Designing an antibody against a YbjN domain

The binder covers a stretch of beta strands and neighbouring loops on a YbjN domain-containing protein from Actinomycetes, a surface that mixes nonpolar side chains with charged and polar ones. It is an antibody Fv, made of a heavy and a light variable domain. Every structure here is computed, and every effect on binding is a judgement of a modelled interface, not a measurement.

Target sequence: MTEPLCATLIERYLCTRGRRYFRGQHDGEFFFVTDAHPQRLHVHLEISPAHPEVFAIRVAPACFFPAGDRALLARFADRWNTQRRGVTAIVHNSSDPQRIGVTAYKSQWIAGPVDFSEFAVFVDRAIGASIELFGELNRVAELPQTPPLMRDAG

Starting design: VH: QVQLVQSGAEVKKPGSSVKVSCKASGGTLRNSVVSWVRQAPGQGLEWMGRIVFISGTTNYAQKFQGRVTITADKSTSTAYMELSSLRSEDTAVYYCARIPMIGDPPFPPFGFDVWGQGTAVTVSS VL: DIQMTQSPSSLSASVGDRVTITCRASQSININLSWYQQKPGKAPKLLIYAAEYLESGVPSRFSGSGSGTDFTLTITSLQPEDFATYYCQQDYYLPLTFGQGTKVEIK

The predicted pose of the binder on its target:
Amino acid sequence: MTEPLCATLIERYLCTRGRRYFRGQHDGEFFFVTDAHPQRLHVHLEISPAHPEVFAIRVAPACFFPAGDRALLARFADRWNTQRRGVTAIVHNSSDPQRIGVTAYKSQWIAGPVDFSEFAVFVDRAIGASIELFGELNRVAELPQTPPLMRDAG
Amino acid sequence: QVQLVQSGAEVKKPGSSVKVSCKASGGTLRNSVVSWVRQAPGQGLEWMGRIVFISGTTNYAQKFQGRVTITADKSTSTAYMELSSLRSEDTAVYYCARIPMIGDPPFPPFGFDVWGQGTAVTVSS
Amino acid sequence: DIQMTQSPSSLSASVGDRVTITCRASQSININLSWYQQKPGKAPKLLIYAAEYLESGVPSRFSGSGSGTDFTLTITSLQPEDFATYYCQQDYYLPLTFGQGTKVEIK
Repeated sequence: MTEPLCATLIERYLCTRGRRYFRGQHDGEFFFVTDAHPQRLHVHLEISPAHPEVFAIRVAPACFFPAGDRALLARFADRWNTQRRGVTAIVHNSSDPQRIGVTAYKSQWIAGPVDFSEFAVFVDRAIGASIELFGELNRVAELPQTPPLMRDAG
Repeated sequence: QVQLVQSGAEVKKPGSSVKVSCKASGGTLRNSVVSWVRQAPGQGLEWMGRIVFISGTTNYAQKFQGRVTITADKSTSTAYMELSSLRSEDTAVYYCARIPMIGDPPFPPFGFDVWGQGTAVTVSS
Repeated sequence: DIQMTQSPSSLSASVGDRVTITCRASQSININLSWYQQKPGKAPKLLIYAAEYLESGVPSRFSGSGSGTDFTLTITSLQPEDFATYYCQQDYYLPLTFGQGTKVEIK
């Protein structure tokens, strides 16, 4: 059984997984936090508002890394991405030039109706791969020694 | 590489319609989102609307809603933009531009990587 | 609609100069910002996408930065072929919107 890609589809997924979630800046985005080991990860599910045929999943830890770690993080991301393990590791700037982030990214072109079970598997697999990514990152890069800044809730 | 080739310049009277074509050369538009962007003489760029080529889904800027129709012909890899009820302020160069949908959607987000050469449309009485 | 405001509207510079152009969005567009170069009588050419990523074939003297609402295009050593009009463009919300342009002229 198929249905259109829409905010209701994402909410149904979140409800069937028992996720406590919140909405973002626009109708097509949702955030929740995993209690994944070894660390909590923030998950962003988004139907792109300018490109509604695009569904994207972004997973990141709550903290940023010192900009001095860029070379280490870039080498990790390159190694991970070469293995093609279901999500792409992205090293990116933050609003603070002293800090950089790492995001696990997965997206899908969705040009027509989707099967809910296939959609749910797609999201579950991306989250699972992201947990592996950050588990491996944590083993090769130590967490920042200073307390991380908390991201504003909104 | 893929090039977008647009139809030639047109001179139109107020109240008439114009239909501009945008054809892929050296590739296909099948896996693309095509936008139409116009530029009045001495002015900046104005987005008019877009079409997802494979599904035919369109979105239009509200300013043009009801006057613009964007269509796609998959068999010829050609996009069309038709603007009706022309006025003198519609005098502009009309561009098509595309975003490729090959593979997974990219991160980081998109830019228009290929543009047509532009089609000058002059509306005068 | 998201308004994109560029500064300056025009500037004069010499070959070898460092040029900085800013672009401000009326609300957050995350990193969904592109920069284009346009020469008279030509179609725009993509320089930068997603705020900071250089399009293939674009010289490394071009760079972009920013996120949220404030974005910058920098040319570190202006060349004769860089005299043109530059546009920012957001692609986070429909309708897609462009800044008004910055004309870079020879001094």

Numbering runs sequentially along each chain, without an antibody numbering scheme. Residues marked heavy or light belong to the binder. Each variant is built on and compared with the template, the best design so far.

1. What does heavy Val52Ile/Phe110Tyr do? Heavy Val52, in CDR-H2, rests against target Glu53, while heavy Phe110, in CDR-H3, lies on target His51 and Val54. Prediction: computed binding goes down sharply, and the template stays. The antibody no longer finds a reliable position on the target. Both substitutions add bulk, so crowding is plausible, but this pair cannot tell us where.

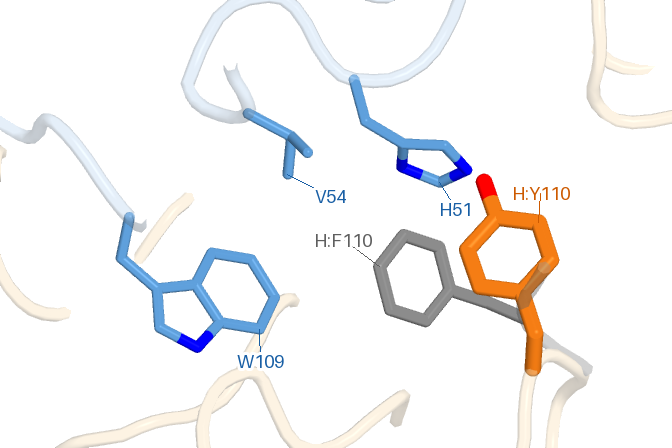
Heavy Phe110Tyr beside target His51, Val54 and Trp109, with the old side chain gray, the new one orange and target residues blue. Only one of the repeated predictions is pictured each time, with dashes for its possible hydrogen bonds; the discussion ignores those that don't recur across predictions.

2. Heavy Asp104, in CDR-H3, forms a salt bridge with target Lys106. How does heavy Asp104Tyr fare? Prediction: computed binding is about the same, and the substitution is not kept. The tyrosine makes no lasting contact with the target, which suggests that the bridge contributes little. Exposed ion pairs often gain little over the same charges surrounded by water.

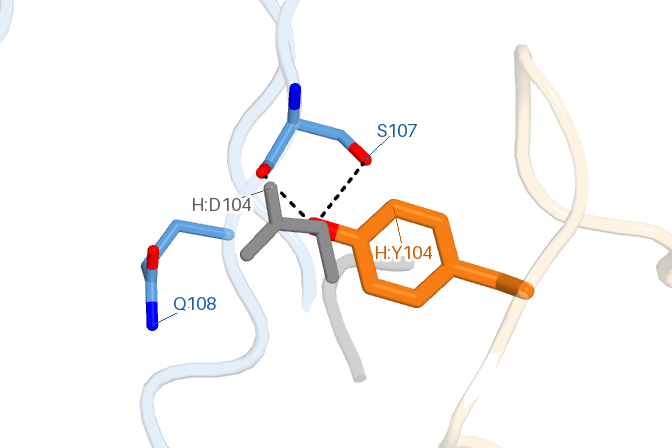
Heavy Asp104Tyr with target Ser107 and Gln108.

3. What follows from heavy Arg50Leu/Pro105Ile? Heavy Arg50, in CDR-H2, makes a salt bridge with target Glu53. Heavy Pro105, in CDR-H3, sits against target Val54, Ser107, Gln108 and Trp109, and its backbone hydrogen-bonds to Ser107. Prediction: the variant is expected to bind far more weakly and is set aside. No dependable complex emerges. Leucine cannot pair with a carboxylate and isoleucine lacks proline's constraining ring, so either could be responsible.

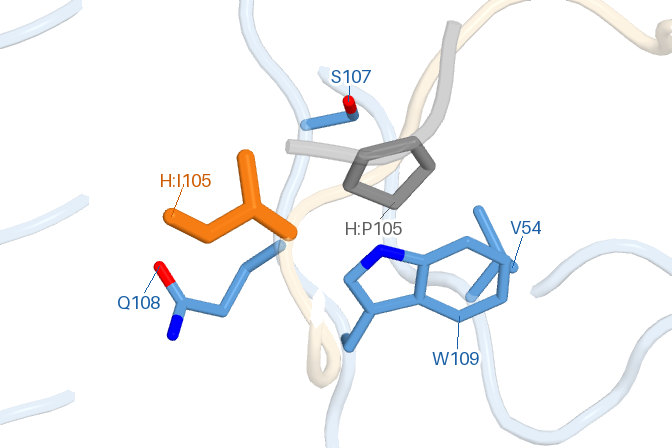
Heavy Pro105Ile with target Val54, Ser107, Gln108 and Trp109.

4. What happens with heavy Ile102Phe/Asp104Phe and light Asp91His together? Heavy Ile102 grazes target Trp109, heavy Asp104 pairs with target Lys106, and light Asp91, in CDR-L3, just reaches target Ala50 and His51. Prediction: the combination is predicted to impair binding severely, so the template stands. The binding position becomes uncertain. Since heavy position 104 tolerates tyrosine, suspicion leans toward the other two rings, though neither is isolated.

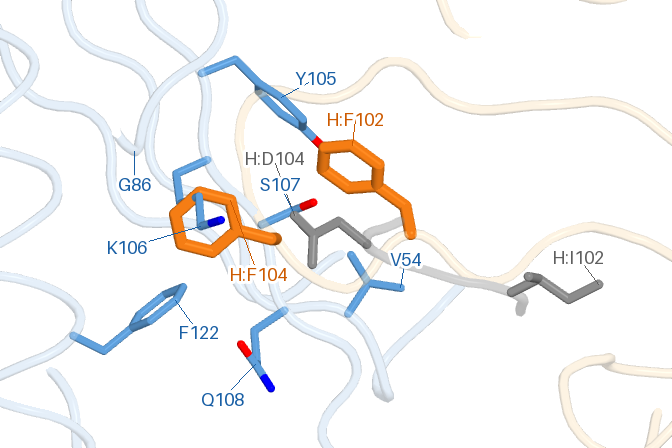
Heavy Ile102Phe/Asp104Phe with target residues including Val54, Tyr105, Lys106 and Ser107.

5. What about heavy Arg50Gln alone, at the residue that bridges to target Glu53? Prediction: computed binding drops steeply, and arginine stays. The model cannot place this variant with confidence. Glutamine is polar, but shorter and uncharged. Taken with the leucine in variant 3, this suggests that the site needs arginine's charge and reach. Two salt bridges in one interface can evidently differ greatly in worth.

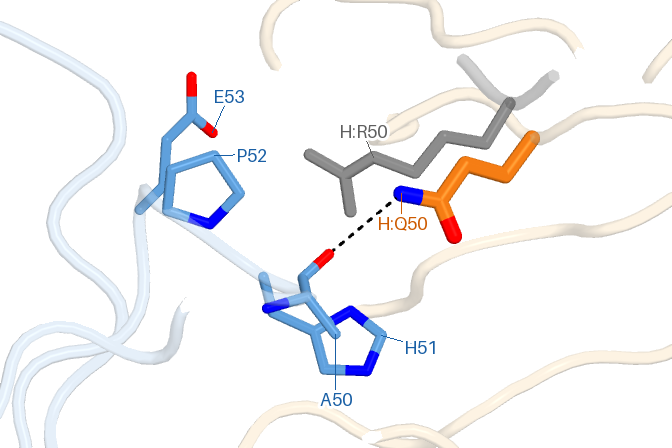
Heavy Arg50Gln with target Ala50, His51, Pro52 and Glu53.

6. How does heavy Phe110Tyr behave alongside light Leu94Phe? Heavy Phe110 contacts target His51 and Val54, and light Leu94, in CDR-L3, contacts target Ala50. Prediction: the variant is predicted to bind more tightly and becomes the template. Light Phe94 covers both Ala50 and Pro52 of the target, and light Asp91 gains a backbone hydrogen bond to target His51. Heavy Tyr110 has no steady target contact. A broad ring lying over alanine and proline is an attractive explanation, but the gain belongs to the pair.

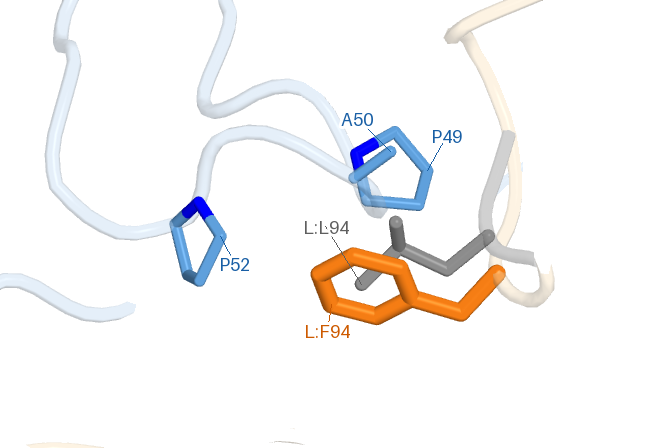
Light Leu94Phe with target Pro49, Ala50 and Pro52.

7. What does heavy Val52Ile do by itself, where the valine touches target Glu53? Prediction: computed binding goes down a long way, and valine is retained. No well-defined pose remains. Isoleucine is only one carbon larger, so the space here appears tight. This substitution could also be enough to explain variant 1.

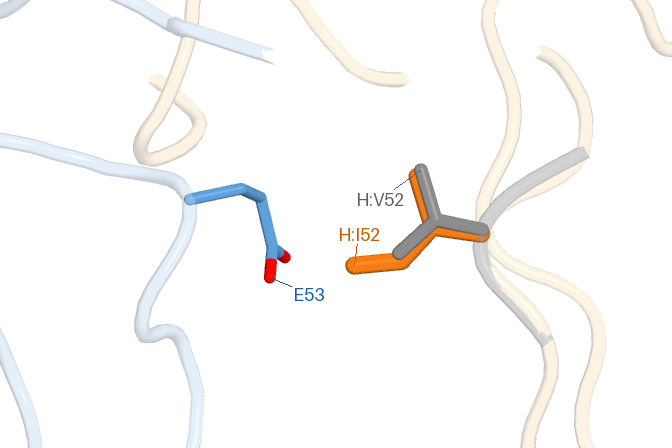
Heavy Val52Ile with target Glu53.

8. Where does heavy Val52Phe/Pro105Val with light Ser28Val lead? Heavy Val52 lies against target Glu53, heavy Pro105 has no stable target contact in this template, and light Ser28, in CDR-L1, brushes target Gln25. Prediction: the variant is expected to bind much more weakly and is dropped. Its placement is unresolved. Phenylalanine probably overfills a site that already rejects isoleucine, although the other two substitutions may contribute.

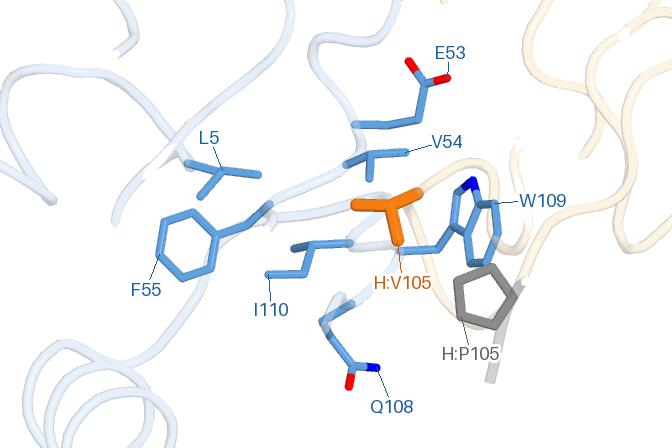
Heavy Pro105Val with target residues including Val54, Gln108 and Trp109.

9. What is the effect of heavy Phe53Pro/Thr57Lys/Ile102Pro? Heavy Phe53 and Thr57, both in CDR-H2, make no steady contact with the target, while heavy Ile102 leans on target Trp109. Prediction: computed binding goes up, and all three substitutions enter the template. Heavy Pro102 touches target Val54 as well as Trp109, and heavy Val33, in CDR-H1, now meets Trp109 too. Heavy Pro53 and Lys57 still lack steady contacts. The prolines may stiffen their loops and let them settle around the tryptophan, but we cannot apportion the credit.

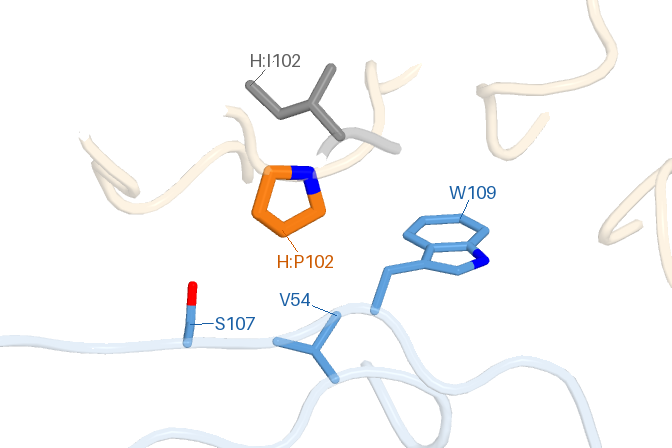
Heavy Ile102Pro with target Val54, Ser107 and Trp109.

10. What comes of heavy Ile99Val/Pro108Asn in CDR-H3? Heavy Ile99 only skims target His51, as heavy Pro108 does target Tyr105. Prediction: computed binding is essentially unchanged, and the template stays. Heavy Val99 has no steady contact, while heavy Asn108 lies against target Tyr105 and hydrogen-bonds to it and to Ser107. Elsewhere, heavy Asp104 bridges to target Arg84 and heavy Tyr110 meets target Val54, but heavy Arg50 leaves target Pro52. The new polar bonds may merely repay the cost of shedding water.

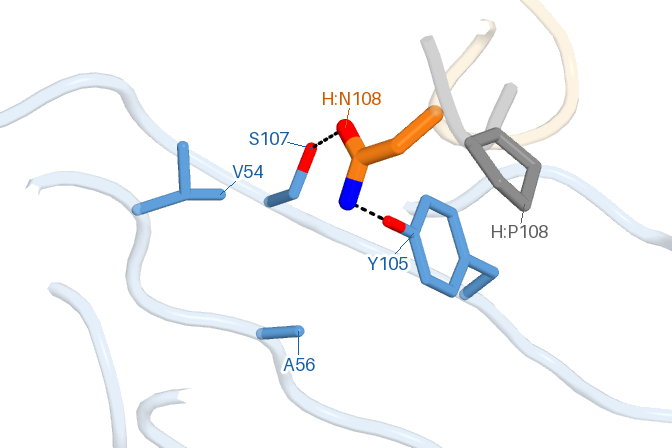
Heavy Pro108Asn with target Val54, Ala56, Tyr105 and Ser107.

11. Light Leu96, in CDR-L3, makes only marginal contact with target Ala50. What does light Leu96Lys do? Prediction: it is predicted to impair binding greatly, and leucine stays. The model loses any clear docking position, which so faint a contact does not explain. This position usually faces the junction of the heavy and light domains, where a buried charge might distort the binding site.

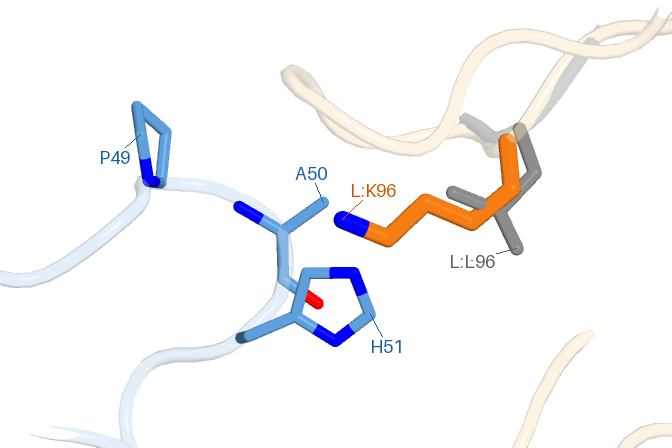
Light Leu96Lys with target Pro49, Ala50 and His51.

12. Light Phe94 covers target Ala50 and Pro52. How does light Phe94Trp compare? Prediction: computed binding holds roughly level, so phenylalanine remains. Tryptophan keeps both contacts and adds a hydrogen bond to the backbone of target Ala50. There seems to be room for either ring, with phenylalanine already supplying the useful coverage.

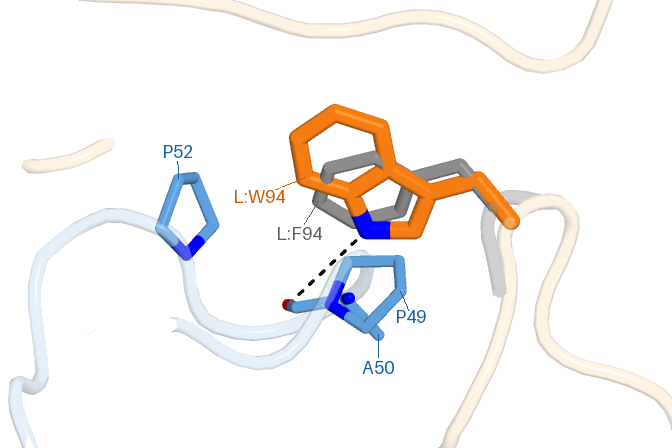
Light Phe94Trp with target Pro49, Ala50 and Pro52.

13. What results from heavy Tyr110Phe with light Tyr93Asp? Heavy Tyr110 has no persistent target contact, whereas light Tyr93 rests on target Pro49 and hydrogen-bonds to target Gln25. Prediction: the variant is predicted to bind more weakly and is not adopted. Heavy Phe110 touches target His51, and heavy Asp104 bridges to target Lys106. Light Asp93 keeps only the Pro49 contact, while neighbouring light Tyr92 trades its hydrogen bonds with target His26 and Glu46 for one with Gln25. A disturbed CDR-L3 is a likely cause, though the heavy reversion may also matter.

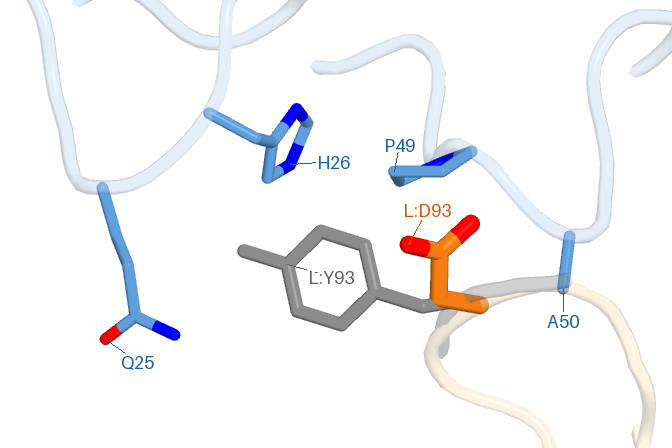
Light Tyr93Asp with target Gln25, His26, Pro49 and Ala50.

14. Light Tyr53, in CDR-L2, sits against target Ile90. What does light Tyr53Phe do? Prediction: it is predicted to improve binding and joins the template. The ring stays on Ile90, and heavy Asp104 gains a salt bridge with target Arg84. That bridge also appears in variant 10 without a net benefit, so the likelier reason is the removal of a hydroxyl from a nonpolar contact.

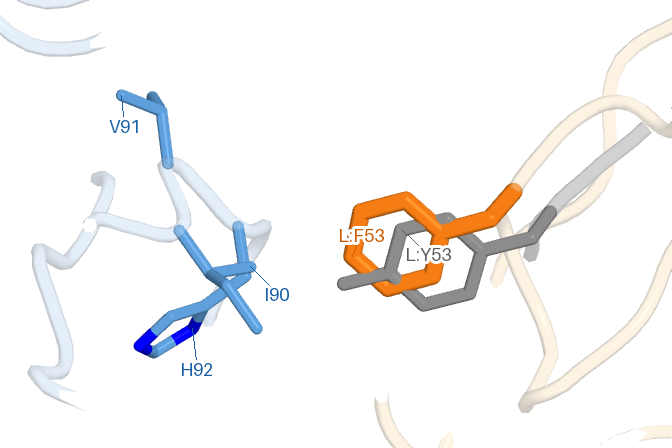
Light Tyr53Phe with target Ile90, Val91 and His92.

Variant 14 is the best design overall. It carries heavy Phe53Pro/Thr57Lys/Ile102Pro/Phe110Tyr and light Tyr53Phe/Leu94Phe, has a confidently modelled interface, and is predicted to bind far more tightly than the starting design.

Final design: VH: QVQLVQSGAEVKKPGSSVKVSCKASGGTLRNSVVSWVRQAPGQGLEWMGRIVPISGKTNYAQKFQGRVTITADKSTSTAYMELSSLRSEDTAVYYCARIPMPGDPPFPPYGFDVWGQGTAVTVSS VL: DIQMTQSPSSLSASVGDRVTITCRASQSININLSWYQQKPGKAPKLLIYAAEFLESGVPSRFSGSGSGTDFTLTITSLQPEDFATYYCQQDYYFPLTFGQGTKVEIK

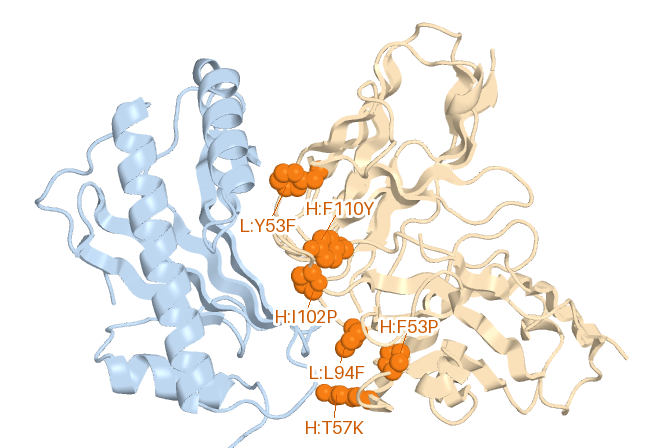
The whole final complex, with the target pale blue, the binder pale orange and side chains that differ from the start as orange spheres.

What does this target want from a binder? At target Glu53, the predictions favor a long, positive partner, heavy Arg50, with a small valine nearby at heavy position 52. They favor nonpolar cover for target Trp109, from heavy Val33, Val52, Met101 and Pro102, and for target Ile90, from heavy Phe107, heavy Pro108 and light Phe53. The target loop from Pro49 to Pro52 suits the aromatic run of light Tyr92, Tyr93 and Phe94, with tryptophan about as good at the last position. In the final model, light Tyr92 also hydrogen-bonds to target His26 and Glu46, light Asp91 to target His51, and light Glu52 to target Asn93.

The predictions argue against neutralizing heavy Arg50, enlarging heavy Val52 or placing lysine at light position 96. Replacing heavy Pro105 or light Tyr93 looks risky, though each is changed only alongside other substitutions. The charge at heavy position 104 appears dispensable in the starting design, and extra hydrogen bonds from heavy position 108 or light position 94 bring no clear computed gain.